Q: How does a nanobody grip a patch where greasy leucine and isoleucine side chains lie among charged residues? The target is a polymerase beta nucleotidyltransferase domain-containing protein from Spirosoma.

Target sequence: MNAGLPNEILEQITTVFQRNEAVEQAILYGSRAMGTHRLGSDIDLAVSGSGLTFSKLLSLMSQLEDLDLLYSFDVQQLEKITNADLIDHIKRVGICIYTASERANQA

Starting nanobody: QVQLQESGGGLVQPGGSLRLSCAASGSSVSLYFTGWYRQPPGKQREWVATIWLLGTTTYADSVKGRFAISRDNAKNTVYLQMNDLKPEDTAVYYCNASIRGRESWGQGTQVTVSS

Predicted structure:
């Protein structure tokens, strides 16, 4: 169990990120990142990427929901967050669960 | 644990500019969510800007367009370029680094904007 989720669930989520090249980073936050989650708690994700348009964000959310897991997803675009309390929360408890750097060998 | 040291504060006139530096040691700054906070006189500390692991930047509305956060991984340093400074920007500025519930703060650097 990693980041308050079974490894199999994390693998399914990261496979979705891998299929979406515009996603460069994903950070888990909220109760699961803190280890205070309850049964049925959402999976709270902040995602980033310079090519991540609103249309691509909606497609990503749809793909996550299509996994048909027992979890609900709350997905935010990191670049567009302006709420200081949310920023502080993510900085304090956020767990980076995905980076596209594992795919990149051209740097 | 990463250790942080801010520098670059001082007295500046309204409309002026300053560049703050946050030198990191003990670990690479690129492994952390890093950012700047400030504490105005008599007020609570407030968030200013964050630079995320891959270089995405995020700003408080009050500084957007005037401040720019950046990171130089080779120098292990995070910067805050502050332009068009206003008296309201007067505060102690703190650098912060955090990852996985671990947090480090610098000791702060005073910025005073006064005519």

A: It has to cover nonpolar surface without burying charges that lack partners. All structures and changes in binding here come from computation, not experiment. Numbering runs sequentially along each chain, not by an antibody scheme.

At the start, binder W52 in CDR2 lies against target I27, L78, I87, I90 and K91. Binder F33, T50, N96 and S98 also surround that lysine, while framework Y37 hydrogen-bonds to target D88. Each design is compared with the incumbent, the best so far.

Q: What does L54T do in CDR2?

A: It is predicted to be helpful. Leucine rests against target E24 and Q25, whereas threonine hydrogen-bonds to Q25 and touches T99. A small hydroxyl-bearing side chain probably suits this polar edge better. Binder S98 also gains a hydrogen bond to target K91. This design becomes the incumbent.

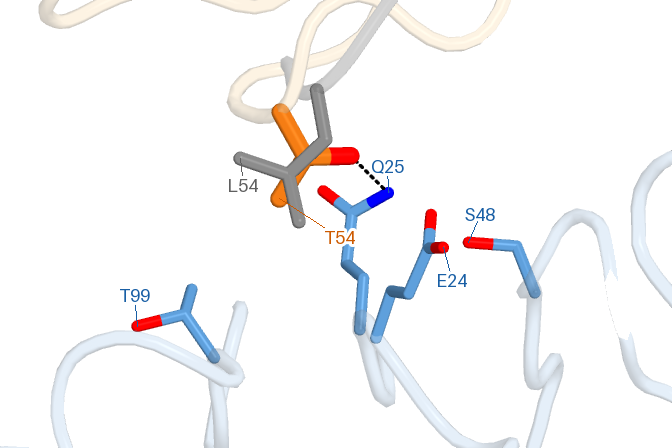
L54T near target E24, Q25 and T99, with the old side chain gray, the new one orange and target residues blue. Here and below, any dashes link polar atoms that lie close in one sampled model; the text counts only contacts that most of the models share.

Q: And F33Y in CDR1 with T56D in CDR2?

A: The pair scores far below the incumbent and yields no reliable pose. Binder F33 normally touches target I27, K91 and G94, and T56 touches target E79. Aspartate might repel that glutamate, but this design cannot separate the mutations.

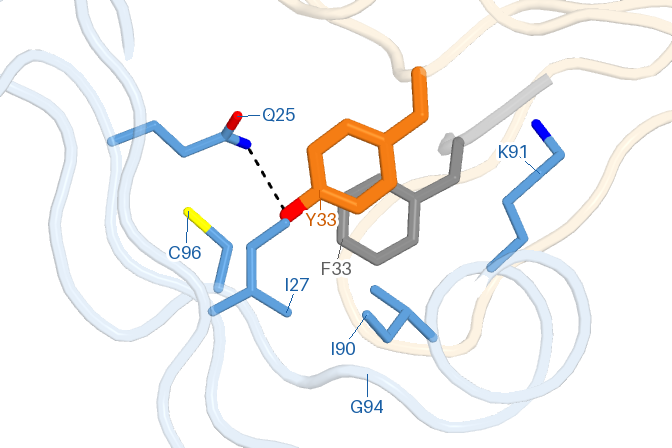
F33Y beside target I27, K91 and G94.

Q: What about R100L in CDR3?

A: This is a poorer predicted binder. Arginine only grazes target N2, G94 and I95. Leucine settles against I95, but neighboring binder G101 loses its main-chain hydrogen bond to target R92, which may outweigh the added nonpolar contact.

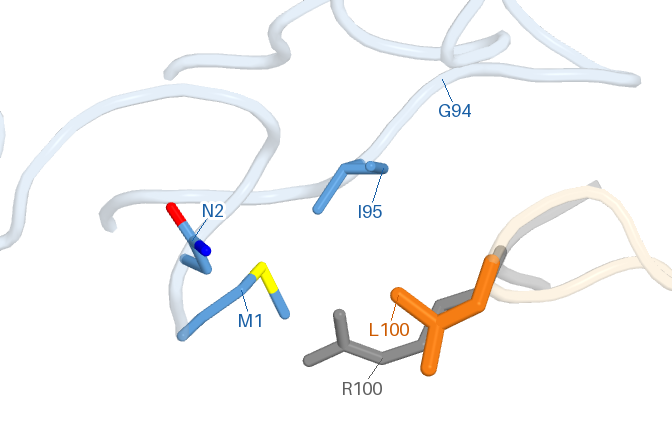
R100L near target N2, G94 and I95.

Q: How does W52F fare?

A: It is predicted to be strongly deleterious, with no dependable placement on the target. Tryptophan spans target I27, L78, I87, I90 and K91. Phenylalanine's smaller ring presumably cannot fill that broad, largely nonpolar surface.

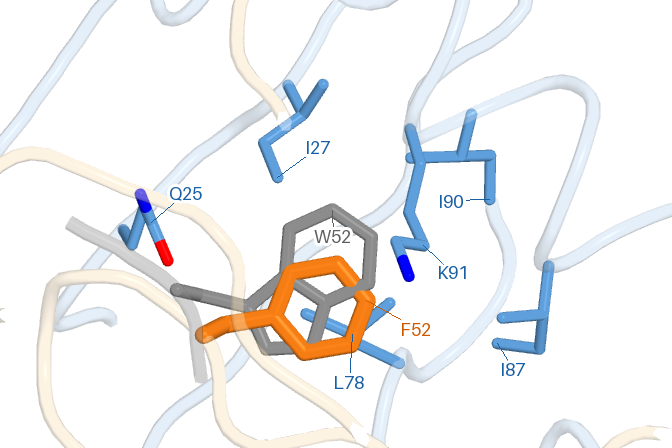
W52F among target I27, L78, I87, I90 and K91.

Q: And T58Y, further along CDR2?

A: It scores far below the incumbent. Threonine sits against target L78, and the variant has no trustworthy pose. A bulky ring may simply not fit there.

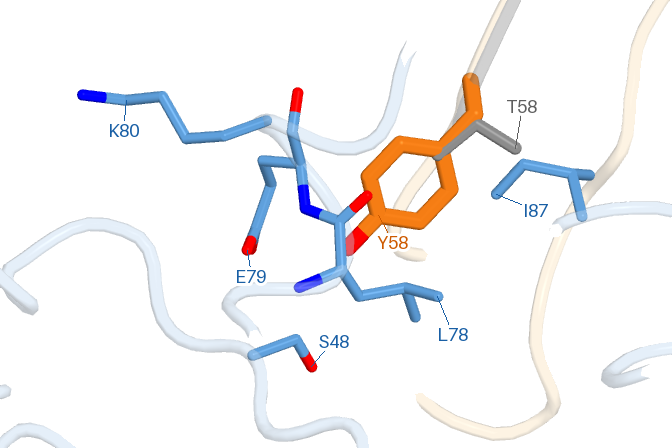
T58Y laid onto the incumbent's pose, near target L78, E79 and I87.

Q: What happens with G101Y in CDR3?

A: The result is a better predicted binder. Tyrosine keeps glycine's main-chain hydrogen bond to target R92 and adds contact with R92 and V93, probably covering surface that glycine leaves bare. Elsewhere, binder Y37 gains a hydrogen bond to target K91 and T56 one to target S48, while N96 and S98 each give up a bond to K91. The mutation carries forward.

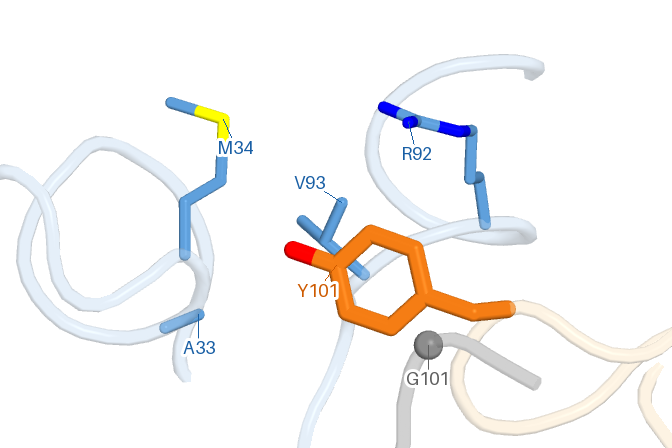
G101Y beside target R92 and V93.

Q: Suppose F33E is combined with T56Y?

A: Together they are predicted to be very harmful, and no convincing complex emerges. Glutamate puts a charge where phenylalanine meets target I27 and K91. Tyrosine replaces a threonine that hydrogen-bonds to target S48 and fits against L78 and E79. Either could be responsible.

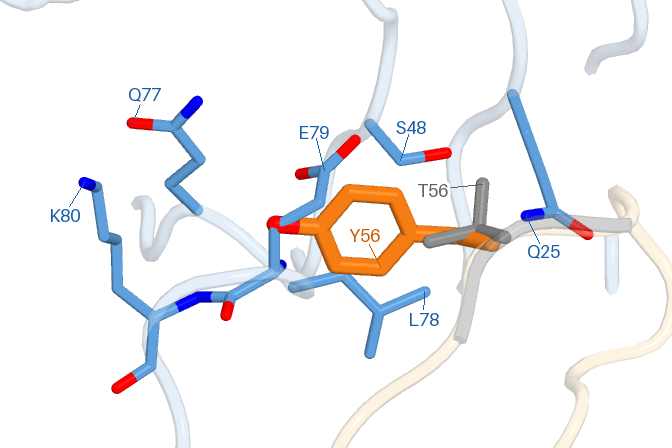
T56Y laid onto the incumbent's pose, near target S48, L78 and E79.

Q: What about S28I with F33Y, both in CDR1?

A: The combination is predicted to be neutral, so the incumbent stays. Binder position 28 makes no lasting contact as either residue. Y33 keeps target I27 and K91 and adds a hydrogen bond to the backbone of G94, without net benefit. That tolerance points toward T56D as the trouble in the earlier pair, although the background differs.

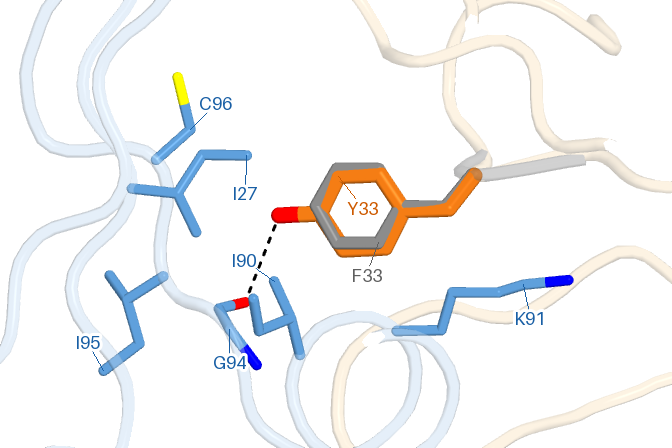
F33Y with target I27, K91 and G94.

Q: And L31D in CDR1 with Y59R in CDR2?

A: This design scores above the incumbent and replaces it. Binder position 31 stays off the target, and position 59 only brushes target I81 and T82, now also E79, while binder T56 loses contact with target L78. Attraction between arginine and E79 is plausible, but the contacts do not explain the gain, and neither mutation can be credited alone.

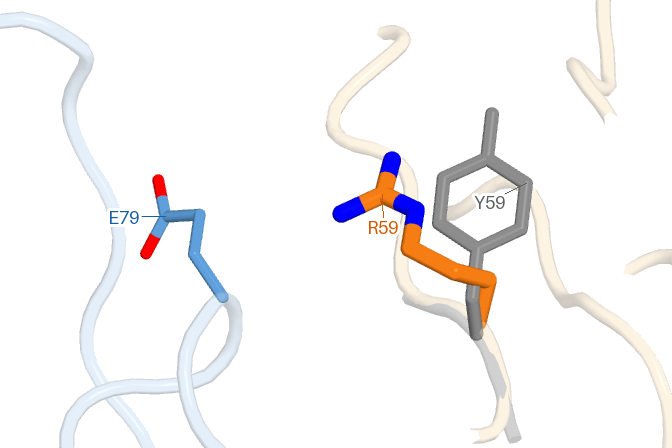
Y59R near target E79.

Q: What does Y101W do?

A: It is predicted to be harmful. Tryptophan retains tyrosine's contacts with target R92 and V93, including the main-chain bond, and reaches M34 too. The contacts give no reason for the decline, but touching more surface evidently need not help.

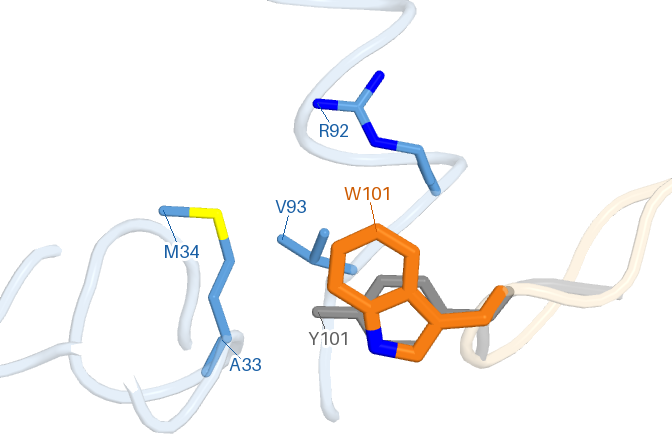
Y101W near target M34, R92 and V93.

Q: How about G35W in CDR1 with R59G?

A: That is a far poorer predicted binder, without a credible pose. Binder G35 lies just within reach of target K91, so tryptophan could crowd the lysine. R59G removes light contacts with target E79, I81 and T82. Their separate effects are unknown.

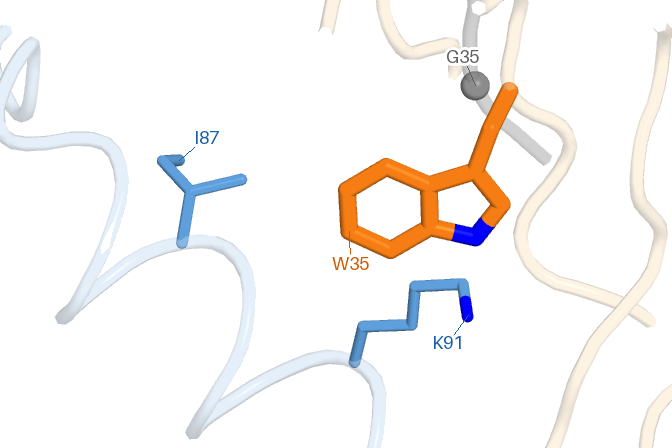
G35W near target I87 and K91.

Q: And F33M alone?

A: It is predicted to be strongly deleterious. Phenylalanine touches target I27, K91 and G94, but methionine keeps only K91, and binder T54 loses target T99. Since tyrosine is tolerated, a flat aromatic ring seems to matter more than hydrophobicity alone.

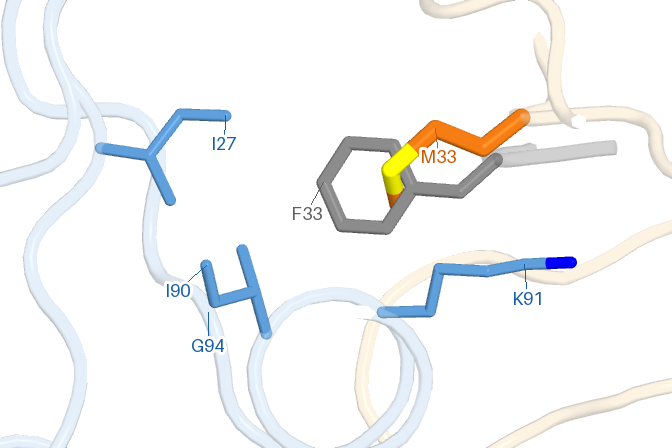
F33M among target I27, K91 and G94.

Q: What if F33Y accompanies T58S?

A: The pair is predicted to be harmless, scoring about level, and is not retained. Y33 holds target I27 and K91 but not G94. Serine trades threonine's contacts with target L78, E79 and I87 for a hydrogen bond to the L78 backbone, and binder R59 bonds to the backbone of target E79. New polar bonds may offset the lost packing.

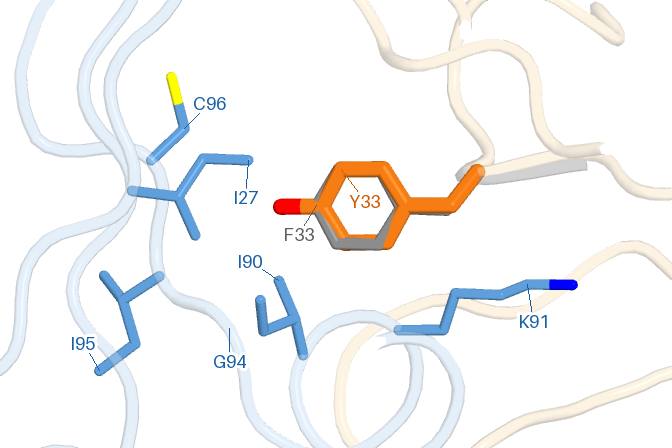
F33Y near target I27, K91 and G94.

Q: And T58D?

A: It scores far below the incumbent, with no reliable pose. Aspartate would bring a negative charge against target L78 and I87 and beside acidic E79. Alongside the tyrosine and serine results, this suggests the position needs something both small and uncharged.

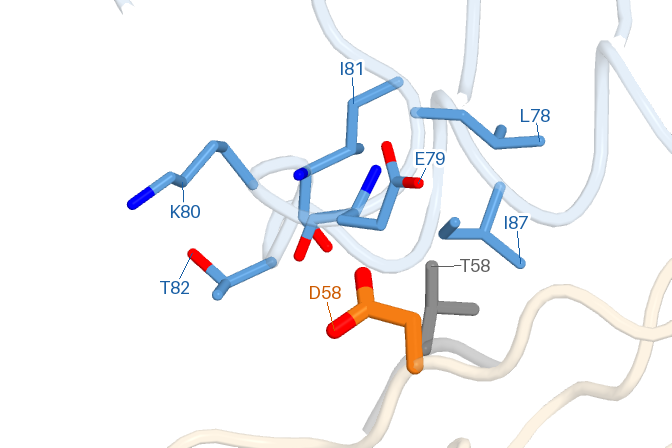
T58D laid onto the incumbent's pose, near target L78, E79 and I87.

Q: What comes of T50M in CDR2?

A: A much poorer predicted binder. Threonine touches target K91, and methionine adds I87. Binder T56 gains target L78, and binder E103 forms a salt bridge with K91, yet W52 loses target I27. The longer side chain may disturb the central tryptophan's fit, costing more than the additions return.

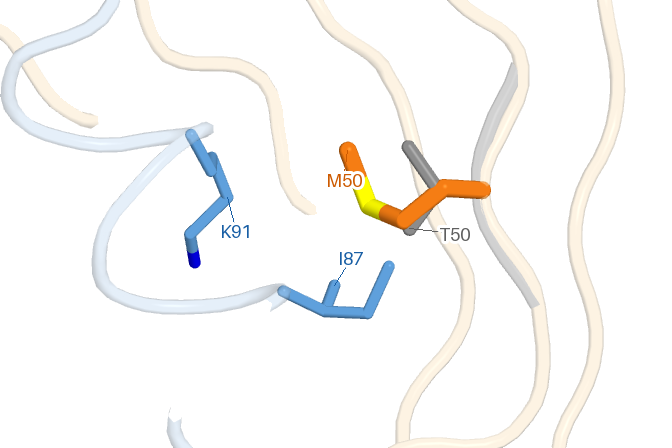
T50M beside target I87 and K91.

Q: How does Y101I compare?

A: It is predicted to be very harmful. Tyrosine lies along target R92 and V93, while the isoleucine variant cannot be placed with confidence. Losing the ring cannot be the whole explanation, because glycine supports a pose. Branching close to the backbone may hinder the main-chain bond to R92.

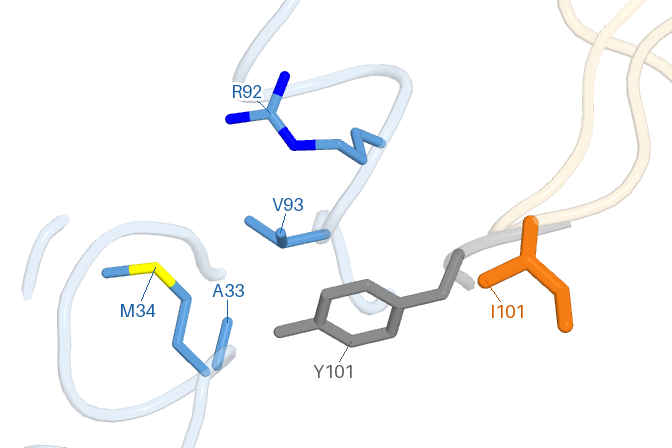
Y101I near target R92 and V93.

Q: And R100N together with Y101F?

A: They score far below the incumbent. By now binder R100 hydrogen-bonds to the backbone of target A33, R92 and V93 and lies against I95, whereas asparagine holds no stable contact. F101 keeps the main-chain bond to target R92 and touches M34 and V93, but no longer lies along R92. Hydrogen bonds to target K91 also shift, with binder Y37 losing one and F33 and S98 gaining. The missing arginine is a likely cause, though it is not isolated.

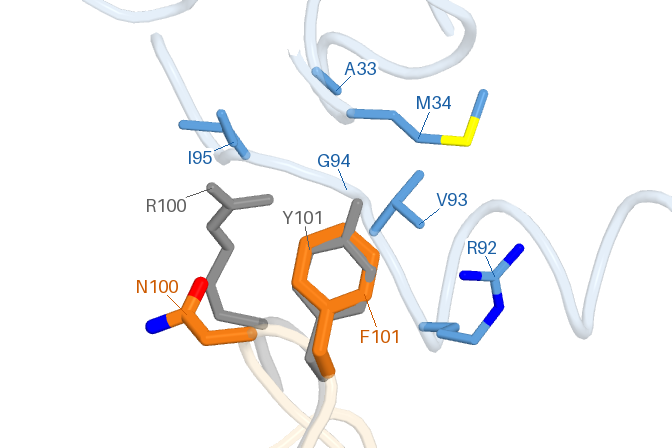
R100N and Y101F near target A33, M34, R92, V93 and I95.

Q: What about T58V with Y101P?

A: This pair is predicted to be severely deleterious, leaving no believable pose. Valine keeps threonine's shape beside target L78, E79 and I87 but lacks its hydroxyl. Proline removes the ring lying on target R92 and V93 and has no backbone NH to donate. Either change could contribute.

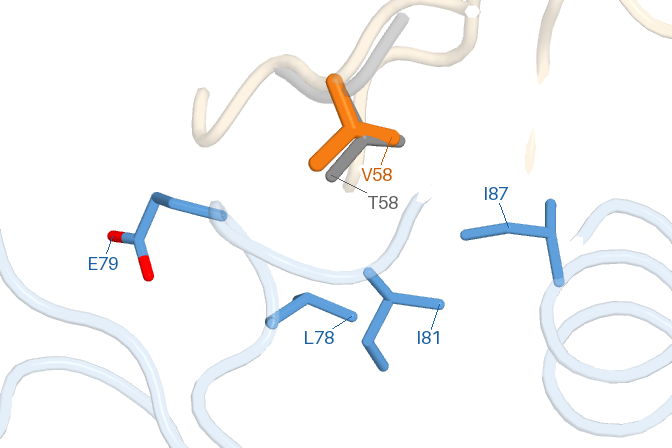
T58V laid onto the incumbent's pose, near target L78, E79 and I87.

Q: Which design is best overall?

A: The one carrying L31D, L54T, Y59R and G101Y. It is a far better predicted binder than the start, with a moderately confident modelled interface.

Final sequence: QVQLQESGGGLVQPGGSLRLSCAASGSSVSDYFTGWYRQPPGKQREWVATIWLTGTTTRADSVKGRFAISRDNAKNTVYLQMNDLKPEDTAVYYCNASIRYRESWGQGTQVTVSS

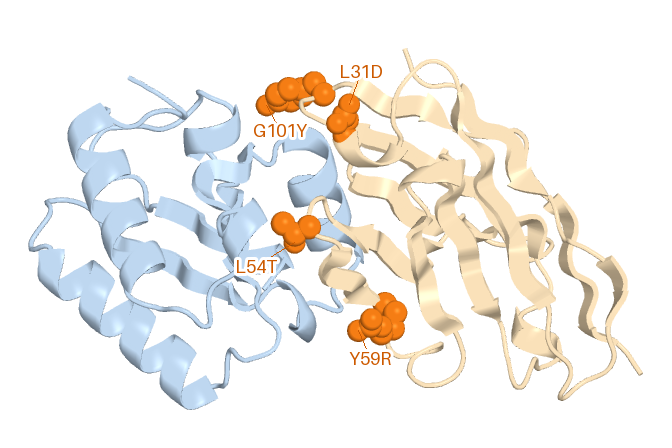
The whole final complex, with the target pale blue, the binder pale orange and side chains that differ from the start as orange spheres.

Q: What does this target want from a binder?

A: The predictions favor an aromatic core: tryptophan at binder 52 over target I27, L78, I87 and I90, and phenylalanine or tyrosine at 33 beside target K91. Binder Y37, N96 and S98 give that lysine hydrogen-bond partners, and framework W47 covers target A84 and I87.

Around the core, they favor small hydroxyl-bearing residues, with threonine at binder 50, 54 and 56 and threonine or serine at 58. In CDR3 they favor R100 and Y101, both bonded to the backbone of target R92. D31 and R59 are favored only as a pair.

They disfavor shrinking W52, losing the ring at 33, lengthening T50, putting bulk or negative charge at 58, and swapping R100 for leucine or Y101 for tryptophan or isoleucine. Extra contacts appear worthwhile only when the existing fit survives, and even then they guarantee nothing.